Student: The target is a DUF2442 domain-containing protein from Methylococcales.

Target sequence: MRTATTTETHQALGIIPSAPWRVLNIKIEPCHRLQVTFMDGSTGWVDLSQWLRSGRIDGSIFEALREEDFFRLAAVELGVITWPNGADLSPDAMYDALQQSAEWKPS

Starting nanobody: EVQLVESGGGQVETGGSLRLSCQASGSIEIFNAFAWFRQRPGKEREFVATIYWEDGDTTYGSSVKGRFTISRDNAKSTVYLQMNSLKPEDTAVYYCYAPSSSSRSWGQGTQVTVSS

Modelled complex:
Amino acid sequence: MRTATTTETHQALGIIPSAPWRVLNIKIEPCHRLQVTFMDGSTGWVDLSQWLRSGRIDGSIFEALREEDFFRLAAVELGVITWPNGADLSPDAMYDALQQSAEWKPS
Amino acid sequence: EVQLVESGGGQVETGGSLRLSCQASGSIEIFNAFAWFRQRPGKEREFVATIYWEDGDTTYGSSVKGRFTISRDNAKSTVYLQMNSLKPEDTAVYYCYAPSSSSRSWGQGTQVTVSS
Repeated sequence: MRTATTTETHQALGIIPSAPWRVLNIKIEPCHRLQVTFMDGSTGWVDLSQWLRSGRIDGSIFEALREEDFFRLAAVELGVITWPNGADLSPDAMYDALQQSAEWKPS
Repeated sequence: EVQLVESGGGQVETGGSLRLSCQASGSIEIFNAFAWFRQRPGKEREFVATIYWEDGDTTYGSSVKGRFTISRDNAKSTVYLQMNSLKPEDTAVYYCYAPSSSSRSWGQGTQVTVSS
């Protein structure tokens, strides 16, 4: 995000960005959770604890995220949540889930 | 966009010490953490150390724990990596990394070479 003020101003005036599913900012929470704000001003919570403990991600780039200290290095790059090893989360799926519920807990 | 500039790299003998600096252009308080990563020849970037902004907590990669110390100087917008008891396997390009709630920055790297 370039500035939160510009996006917040557009949202307050009812202007919807062309890519509302892009991530504006995040807040990292304990236990593999994130609070996510999208470009359209919508917010929600993402809990990755179940998915990260699953065997589904064994051997993948996401294995590193199991370590809480590494998880806490999450950032936003060009509207996408990313980690220093190149792992990222699809904003589309996250956005769609969070339009239907305040929390997304993928499994 | 905030720029990160590493310095302090160089050549040193096994057992020696170096101190790396990472200076941020702008306010260091906007970042959640500062971390050092390194890239050894032919390898992927690997985690070295992190300092978290809010509580000052630190973490270290297992290969450097006890030998390296990360610290910060908020007045100078600078993060340091003190590297003691250096070994040839510490030879790498060292990168400073800073995530924030809405962006992230990498420095361009500084070379550390430890001769045997």

Tutor: Every structure here, and every verdict on whether binding rises, falls or holds, is computed rather than measured.

Student: Numbering each chain sequentially, what happens when the nanobody takes T50D in CDR2 with S103I and R104Y in CDR3?

Tutor: That candidate ranks far worse, so the starting design remains the template. No reliable binding pose emerges. In the template, binder Arg104 lies against target Ala75 and forms a salt bridge with Glu77, while Thr50 grazes target Leu73 and Ser103 brushes Ala75 and Val76. A charge beside leucine could be costly, but the three substitutions cannot be separated.

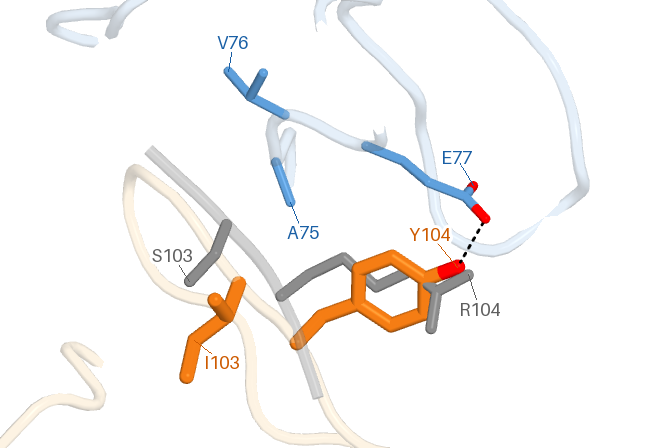
R104Y and S103I near target Ala75, Val76 and Glu77, with old side chains gray, new ones orange and target residues blue. Throughout, dashed lines are the polar contacts of just the one model drawn; the text goes by what most predictions agree on, which may be fewer bonds.

Student: What about Y52F, in CDR2?

Tutor: It ranks better and becomes the template. Binder Tyr52 hydrogen bonds to the backbone of target Asp69 and rests against Arg72. Phenylalanine, lacking the hydroxyl, gives up that bond and packs against both of these helix residues. The ring's fit probably matters more here than the polar contact.

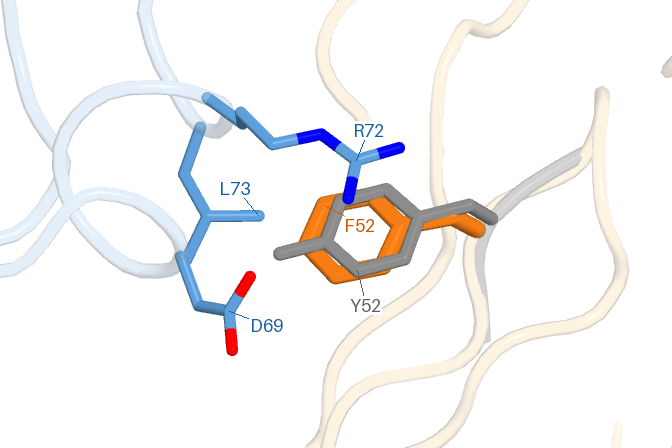
Y52F beside target Asp69, Arg72 and Leu73.

Student: And S100L, in CDR3?

Tutor: This one ranks worse and is dropped. Like serine, leucine only skims target Ala74, Ala75 and Val76, so its extra bulk buys no packing. Elsewhere, binder Thr59 trades packing against target Asp69 for a hydrogen bond to it. These contacts don't clearly explain the decline.

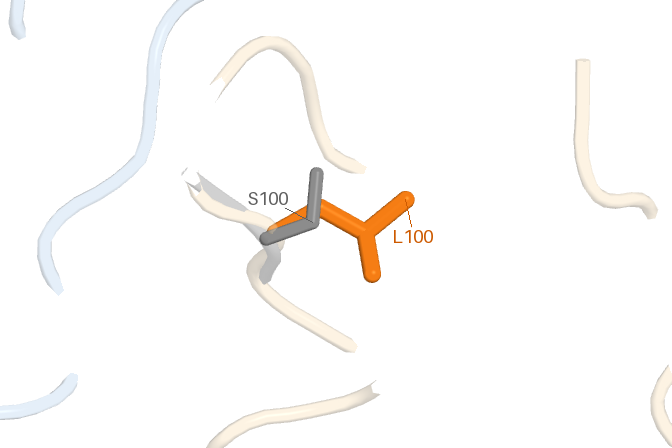
S100L, with no target residue close enough to draw.

Student: How does Y97K fare, at the base of CDR3?

Tutor: Far worse than the template, which stays. Binder Tyr97 hydrogen bonds to the backbone of target Leu73 and leans on Pro84, whereas the lysine candidate has no dependable pose. A flexible, charged chain is probably a poor replacement for a flat ring against proline.

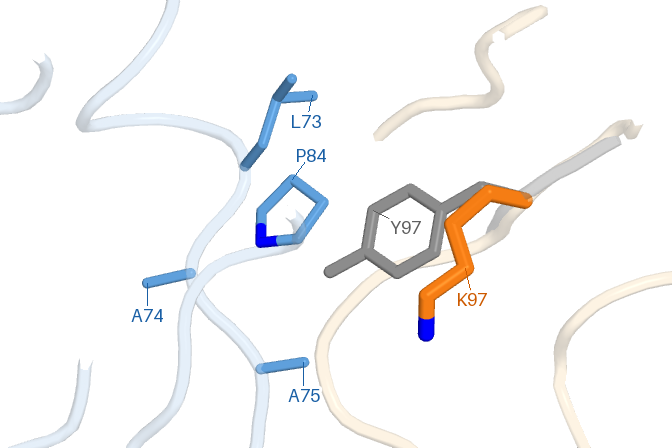
Y97K laid onto the template's pose, near target Leu73, Ala74, Ala75 and Pro84.

Student: What does W53I do in CDR2?

Tutor: The candidate ranks better, so Ile53 joins Phe52 in the template. Neither tryptophan nor isoleucine keeps a steady contact with the target, so the interface offers no explanation. An effect on the loop's own shape is possible.

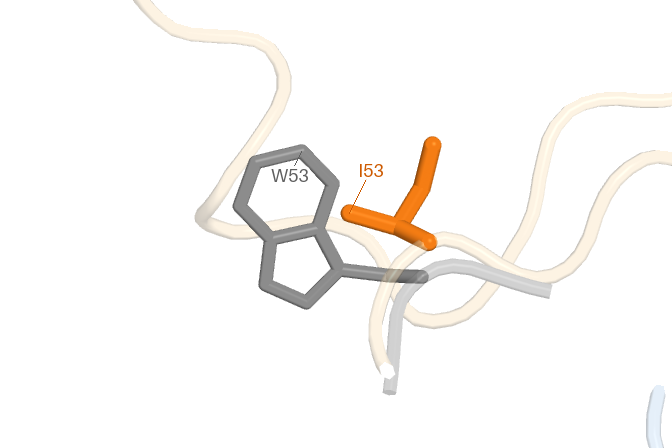
W53I, with no target residue near enough to show.

Student: Suppose D57R and T58I in CDR2 come together with S100T.

Tutor: The ranking improves, and all three carry forward. Binder Asp57 has no lasting target contact, but Arg57 reaches target Asp69, packing against it and forming a salt bridge, though it also nears the like-charged Arg72. Position 58 stays off the interface, and Thr100 just brushes target Ala74 and Ala75. Binder Ala35 also gains contact with target Leu73. Swapping a negative charge for a positive one suits Asp69, but no single substitution can claim the gain.

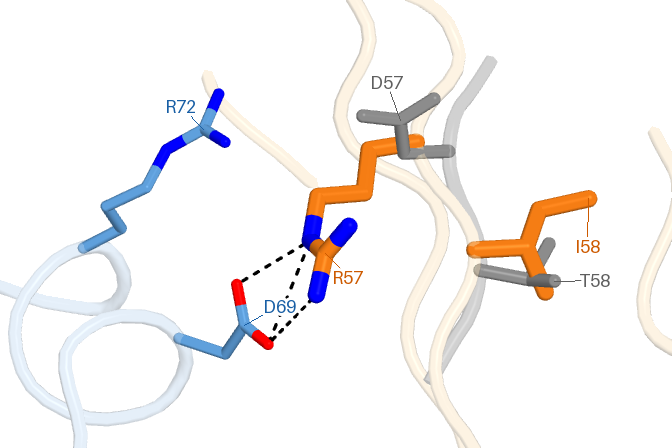
D57R and T58I, shown with target Asp69 and Arg72.

Student: What of I30L in CDR1, with T100S and R104V?

Tutor: They rank about the same, and the template is kept. Binder position 30 makes no steady contact either way, and position 100 remains marginal. Val104 still packs against target Ala75 and Glu77 but cannot form the salt bridge, which suggests that bridge is dispensable, at least in this combination. Target Leu73 gains packing from binder Tyr97 and loses it from Ala35.

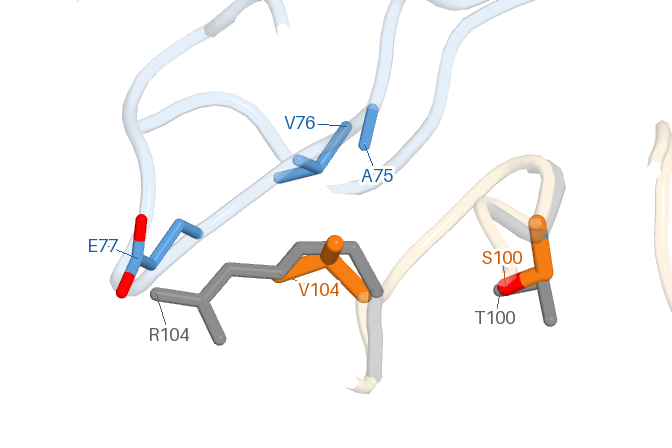
R104V and T100S near target Ala75, Val76 and Glu77.

Student: And three neighbors in CDR3, S101H, S102V and S103R?

Tutor: Together they rank far worse and are discarded. Binder Ser101 pairs backbone to backbone with Ile26, on a target strand, and Ser102 sits against Asn25. His101 still hydrogen bonds to the Ile26 backbone, but the backbone pairing is gone. Val102 only grazes target Leu24, Asn25 and Val76, and Arg103 stays as peripheral as serine. Larger side chains may keep this loop from lying closely along the strand.

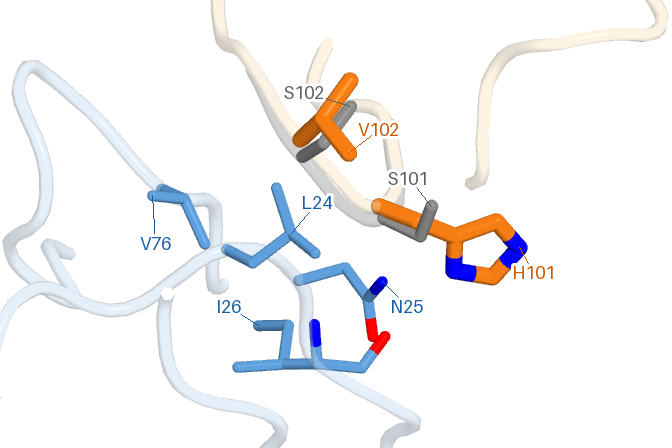
S101H and S102V alongside target Leu24, Asn25, Ile26 and Val76.

Student: What happens with R57G?

Tutor: The ranking is essentially unchanged, and Arg57 stays. Glycine loses the packing and salt bridge with target Asp69, but also removes the positive charge near Arg72, while binder Thr59 picks up a hydrogen bond to Asp69. These effects may cancel. Either way, the template's standing doesn't depend on that salt bridge.

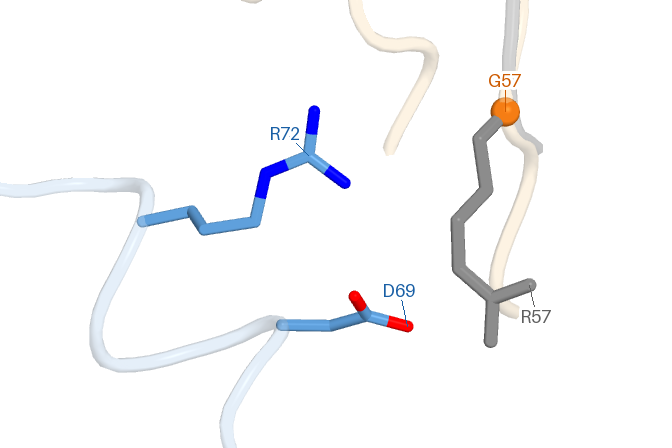
R57G with target Asp69 and Arg72.

Student: And T59V, further along CDR2?

Tutor: It ranks level with the template and isn't adopted. Valine is close to threonine in shape and packs against target Asp69 as threonine does, so the hydroxyl seems optional. Meanwhile, packing against target Leu73 passes from binder Pro99 to Tyr97.

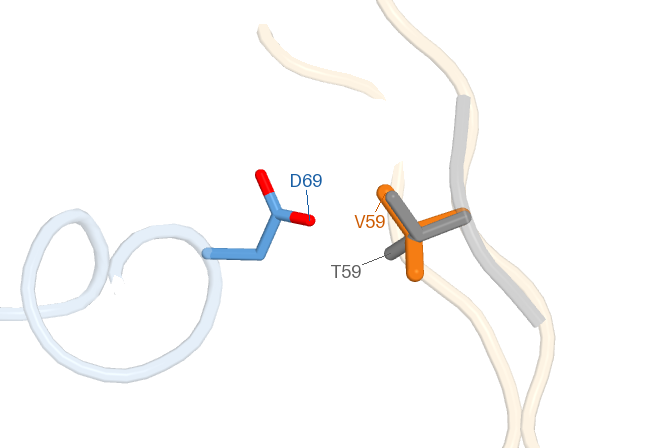
T59V next to target Asp69.

Student: How does S101F do by itself?

Tutor: It ranks worse, so serine remains. Binder Phe101 preserves the backbone pairing with target Ile26 and even adds packing against Asn25. The contacts alone don't account for the drop, though a large hydrophobic ring may be poorly suited to this spot beside a polar residue.

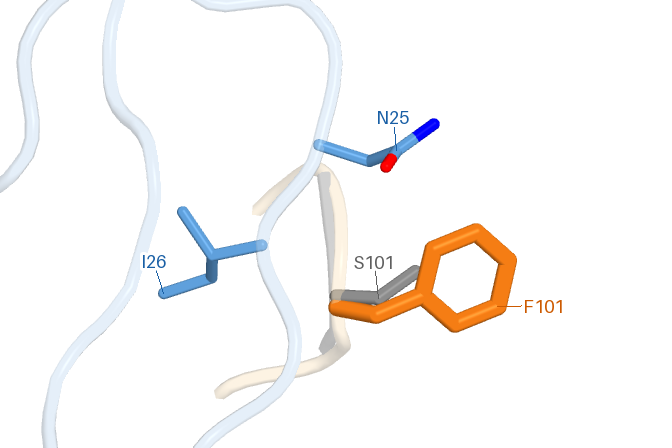
S101F beside target Asn25 and Ile26.

Student: Where does Y97A land?

Tutor: It ranks far worse, leaving the template in place. Alanine keeps neither the bond to target Leu73 nor the packing against Pro84, and binder Pro99 loses contact with target Ala75. Binder Arg104 makes new hydrogen bonds to the Leu73 backbone and to target Thr82, perhaps moving into the vacated space, but they don't compensate.

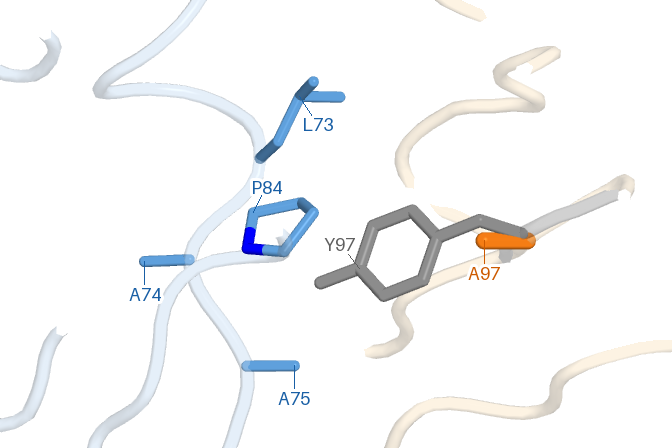
Y97A near target Leu73, Ala74, Ala75 and Pro84.

Student: And Y97F?

Tutor: This candidate ranks about the same, and the template retains tyrosine. Phe97 loses the hydrogen bond to target Leu73 but still rests on Pro84. Set beside lysine and alanine, that points to the aromatic ring as the important part, with the hydroxyl adding little.

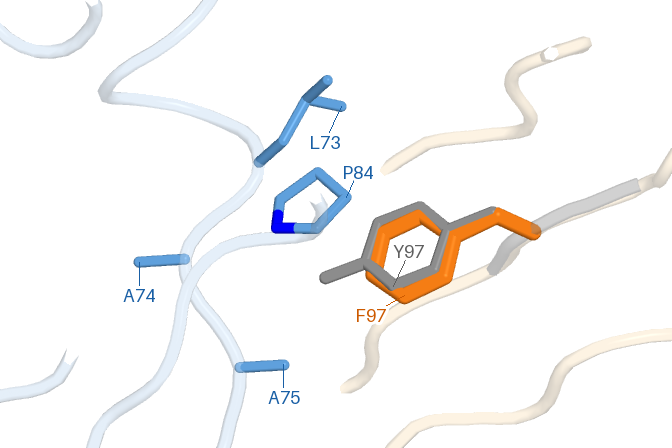
Y97F with target Leu73, Ala74, Ala75 and Pro84.

Student: What comes of combining R57H, Y97T and S103Y?

Tutor: A far worse ranking, so none is kept. His57 replaces the salt bridge to target Asp69 with a hydrogen bond, Thr97 has no steady target contact, and Tyr103 merely skims target Ala75 and Val76. Binder Arg104 again bonds to target Leu73 and Thr82, while Ser102 loses contact with Asn25. The resemblance to Y97A makes the missing ring the likeliest cause, though it isn't isolated here.

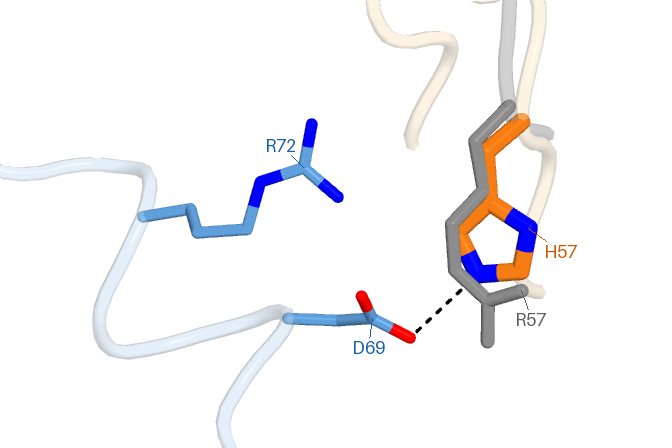
R57H near target Asp69 and Arg72.

Student: What about Y97E with S103N and R104N?

Tutor: That set also ranks far worse and is set aside. No trustworthy pose is predicted, so there are no new contacts to read. It removes the binder's ring from target Pro84 and its arginine from Ala75 and Glu77. Judging by the single substitutions at position 97, losing the ring could be enough.

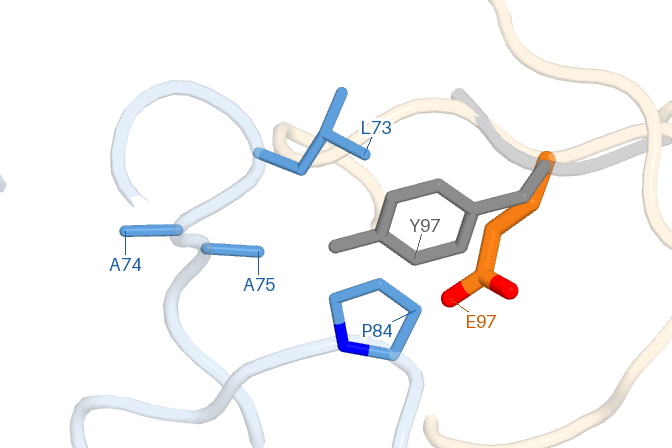
Y97E placed on the template's pose, with target Leu73, Ala74, Ala75 and Pro84.

Student: How do P99Q, S103M and R104L fare in CDR3?

Tutor: They rank far worse, and the template stands. Gln99 keeps proline's packing against target Leu73 and Ala75 and adds hydrogen bonds to the backbone of Arg72 and Ala74. Met103 stays peripheral, Leu104 retains packing against target Ala75 and Glu77 without the salt bridge, and binder Tyr97 gains packing against Leu73. The interface looks well supplied with contacts, so they leave the fall unexplained.

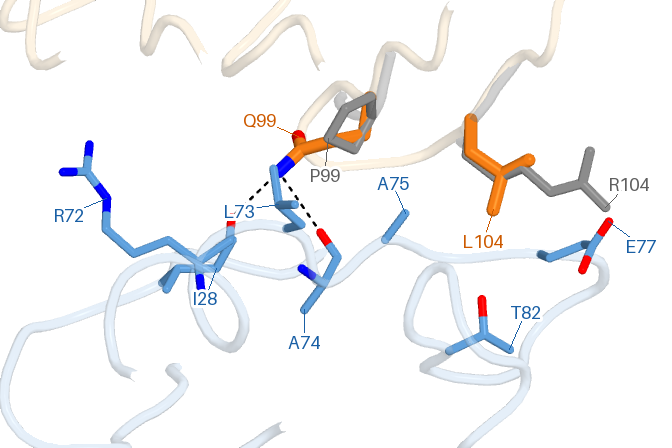
P99Q and R104L among target Ile28, Arg72, Leu73, Ala74, Ala75, Glu77 and Thr82.

Student: And P99Q alone?

Tutor: Alone it ranks far worse too, and proline stays. The candidate has no convincing pose, so this substitution could account for the previous result. Binder Pro99 offers a compact nonpolar surface to target Leu73 and Ala75 and restricts the backbone. Glutamine is polar and flexible, and may fail to hold CDR3 in shape.

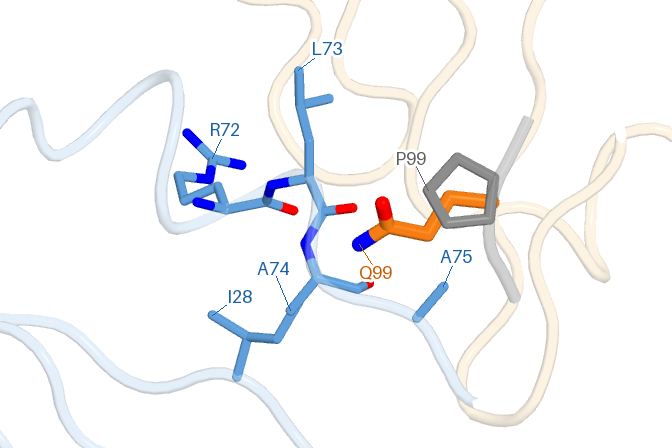
P99Q overlaid on the template's pose, near target Ile28, Arg72, Leu73, Ala74 and Ala75.

Student: What about A35V in CDR1, with Y97P and S101D?

Tutor: The candidate ranks far worse and isn't carried forward. No pose is predicted with confidence. It alters three binder contact points at once: Ala35 against target Leu73, Tyr97 at Leu73 and Pro84, and Ser101 at Ile26. Removing the aromatic ring is again a plausible cause, so valine and aspartate can't be judged individually.

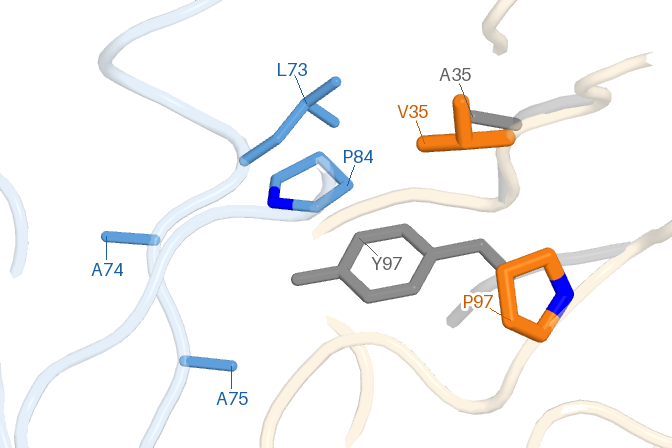
Y97P and A35V laid onto the template's pose, near target Leu73, Ala74, Ala75 and Pro84.

Student: Which design comes out best overall?

Tutor: The template carrying Y52F, W53I, D57R, T58I and S100T. It ranks far better than the start, and its predicted interface is confident.

Final sequence: EVQLVESGGGQVETGGSLRLSCQASGSIEIFNAFAWFRQRPGKEREFVATIFIEDGRITYGSSVKGRFTISRDNAKSTVYLQMNSLKPEDTAVYYCYAPTSSSRSWGQGTQVTVSS

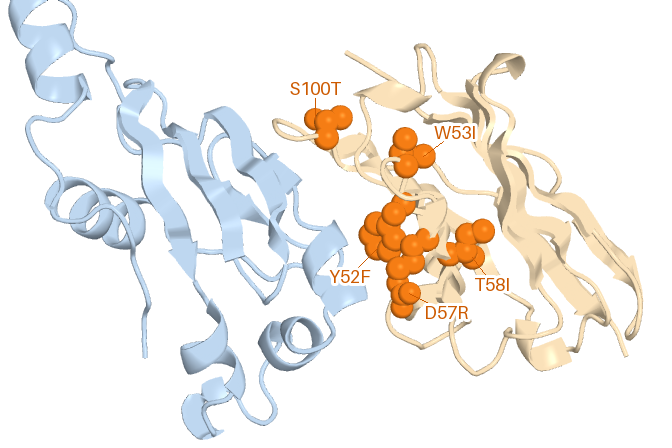
The whole final complex, with the target pale blue, the binder pale orange and side chains that differ from the start as orange spheres.

Student: So what does this target want from a binder?

Tutor: The predictions favor nonpolar cover for target Phe70, Leu73, Ala75 and Pro84. The clearest needs are an aromatic ring at binder position 97, either tyrosine or phenylalanine, and proline at 99. Around them, binder Ala35 meets Leu73, framework Phe37 meets Phe70 and Pro84, and framework Trp106 also meets Pro84, though none of these is varied alone.

Along the target helix, phenylalanine is favored over tyrosine at binder position 52, where it ends up against Asp69, Arg72 and Leu73. Threonine or valine serves at 59, and isoleucine is preferred to tryptophan at 53 despite making no steady contact. At the target strand, the predictions favor small serines at binder positions 101 and 102, with the backbone of 101 paired to Ile26.

The salt bridges from binder Arg57 to target Asp69 and from Arg104 to Glu77 appear replaceable, while the final design's bridge from Asp55 to target Arg72 is untested. The things to avoid are a nonaromatic residue at 97, glutamine at 99, and bulky side chains such as leucine at 100 or phenylalanine at 101. Extra contacts alone don't ensure stronger predicted binding.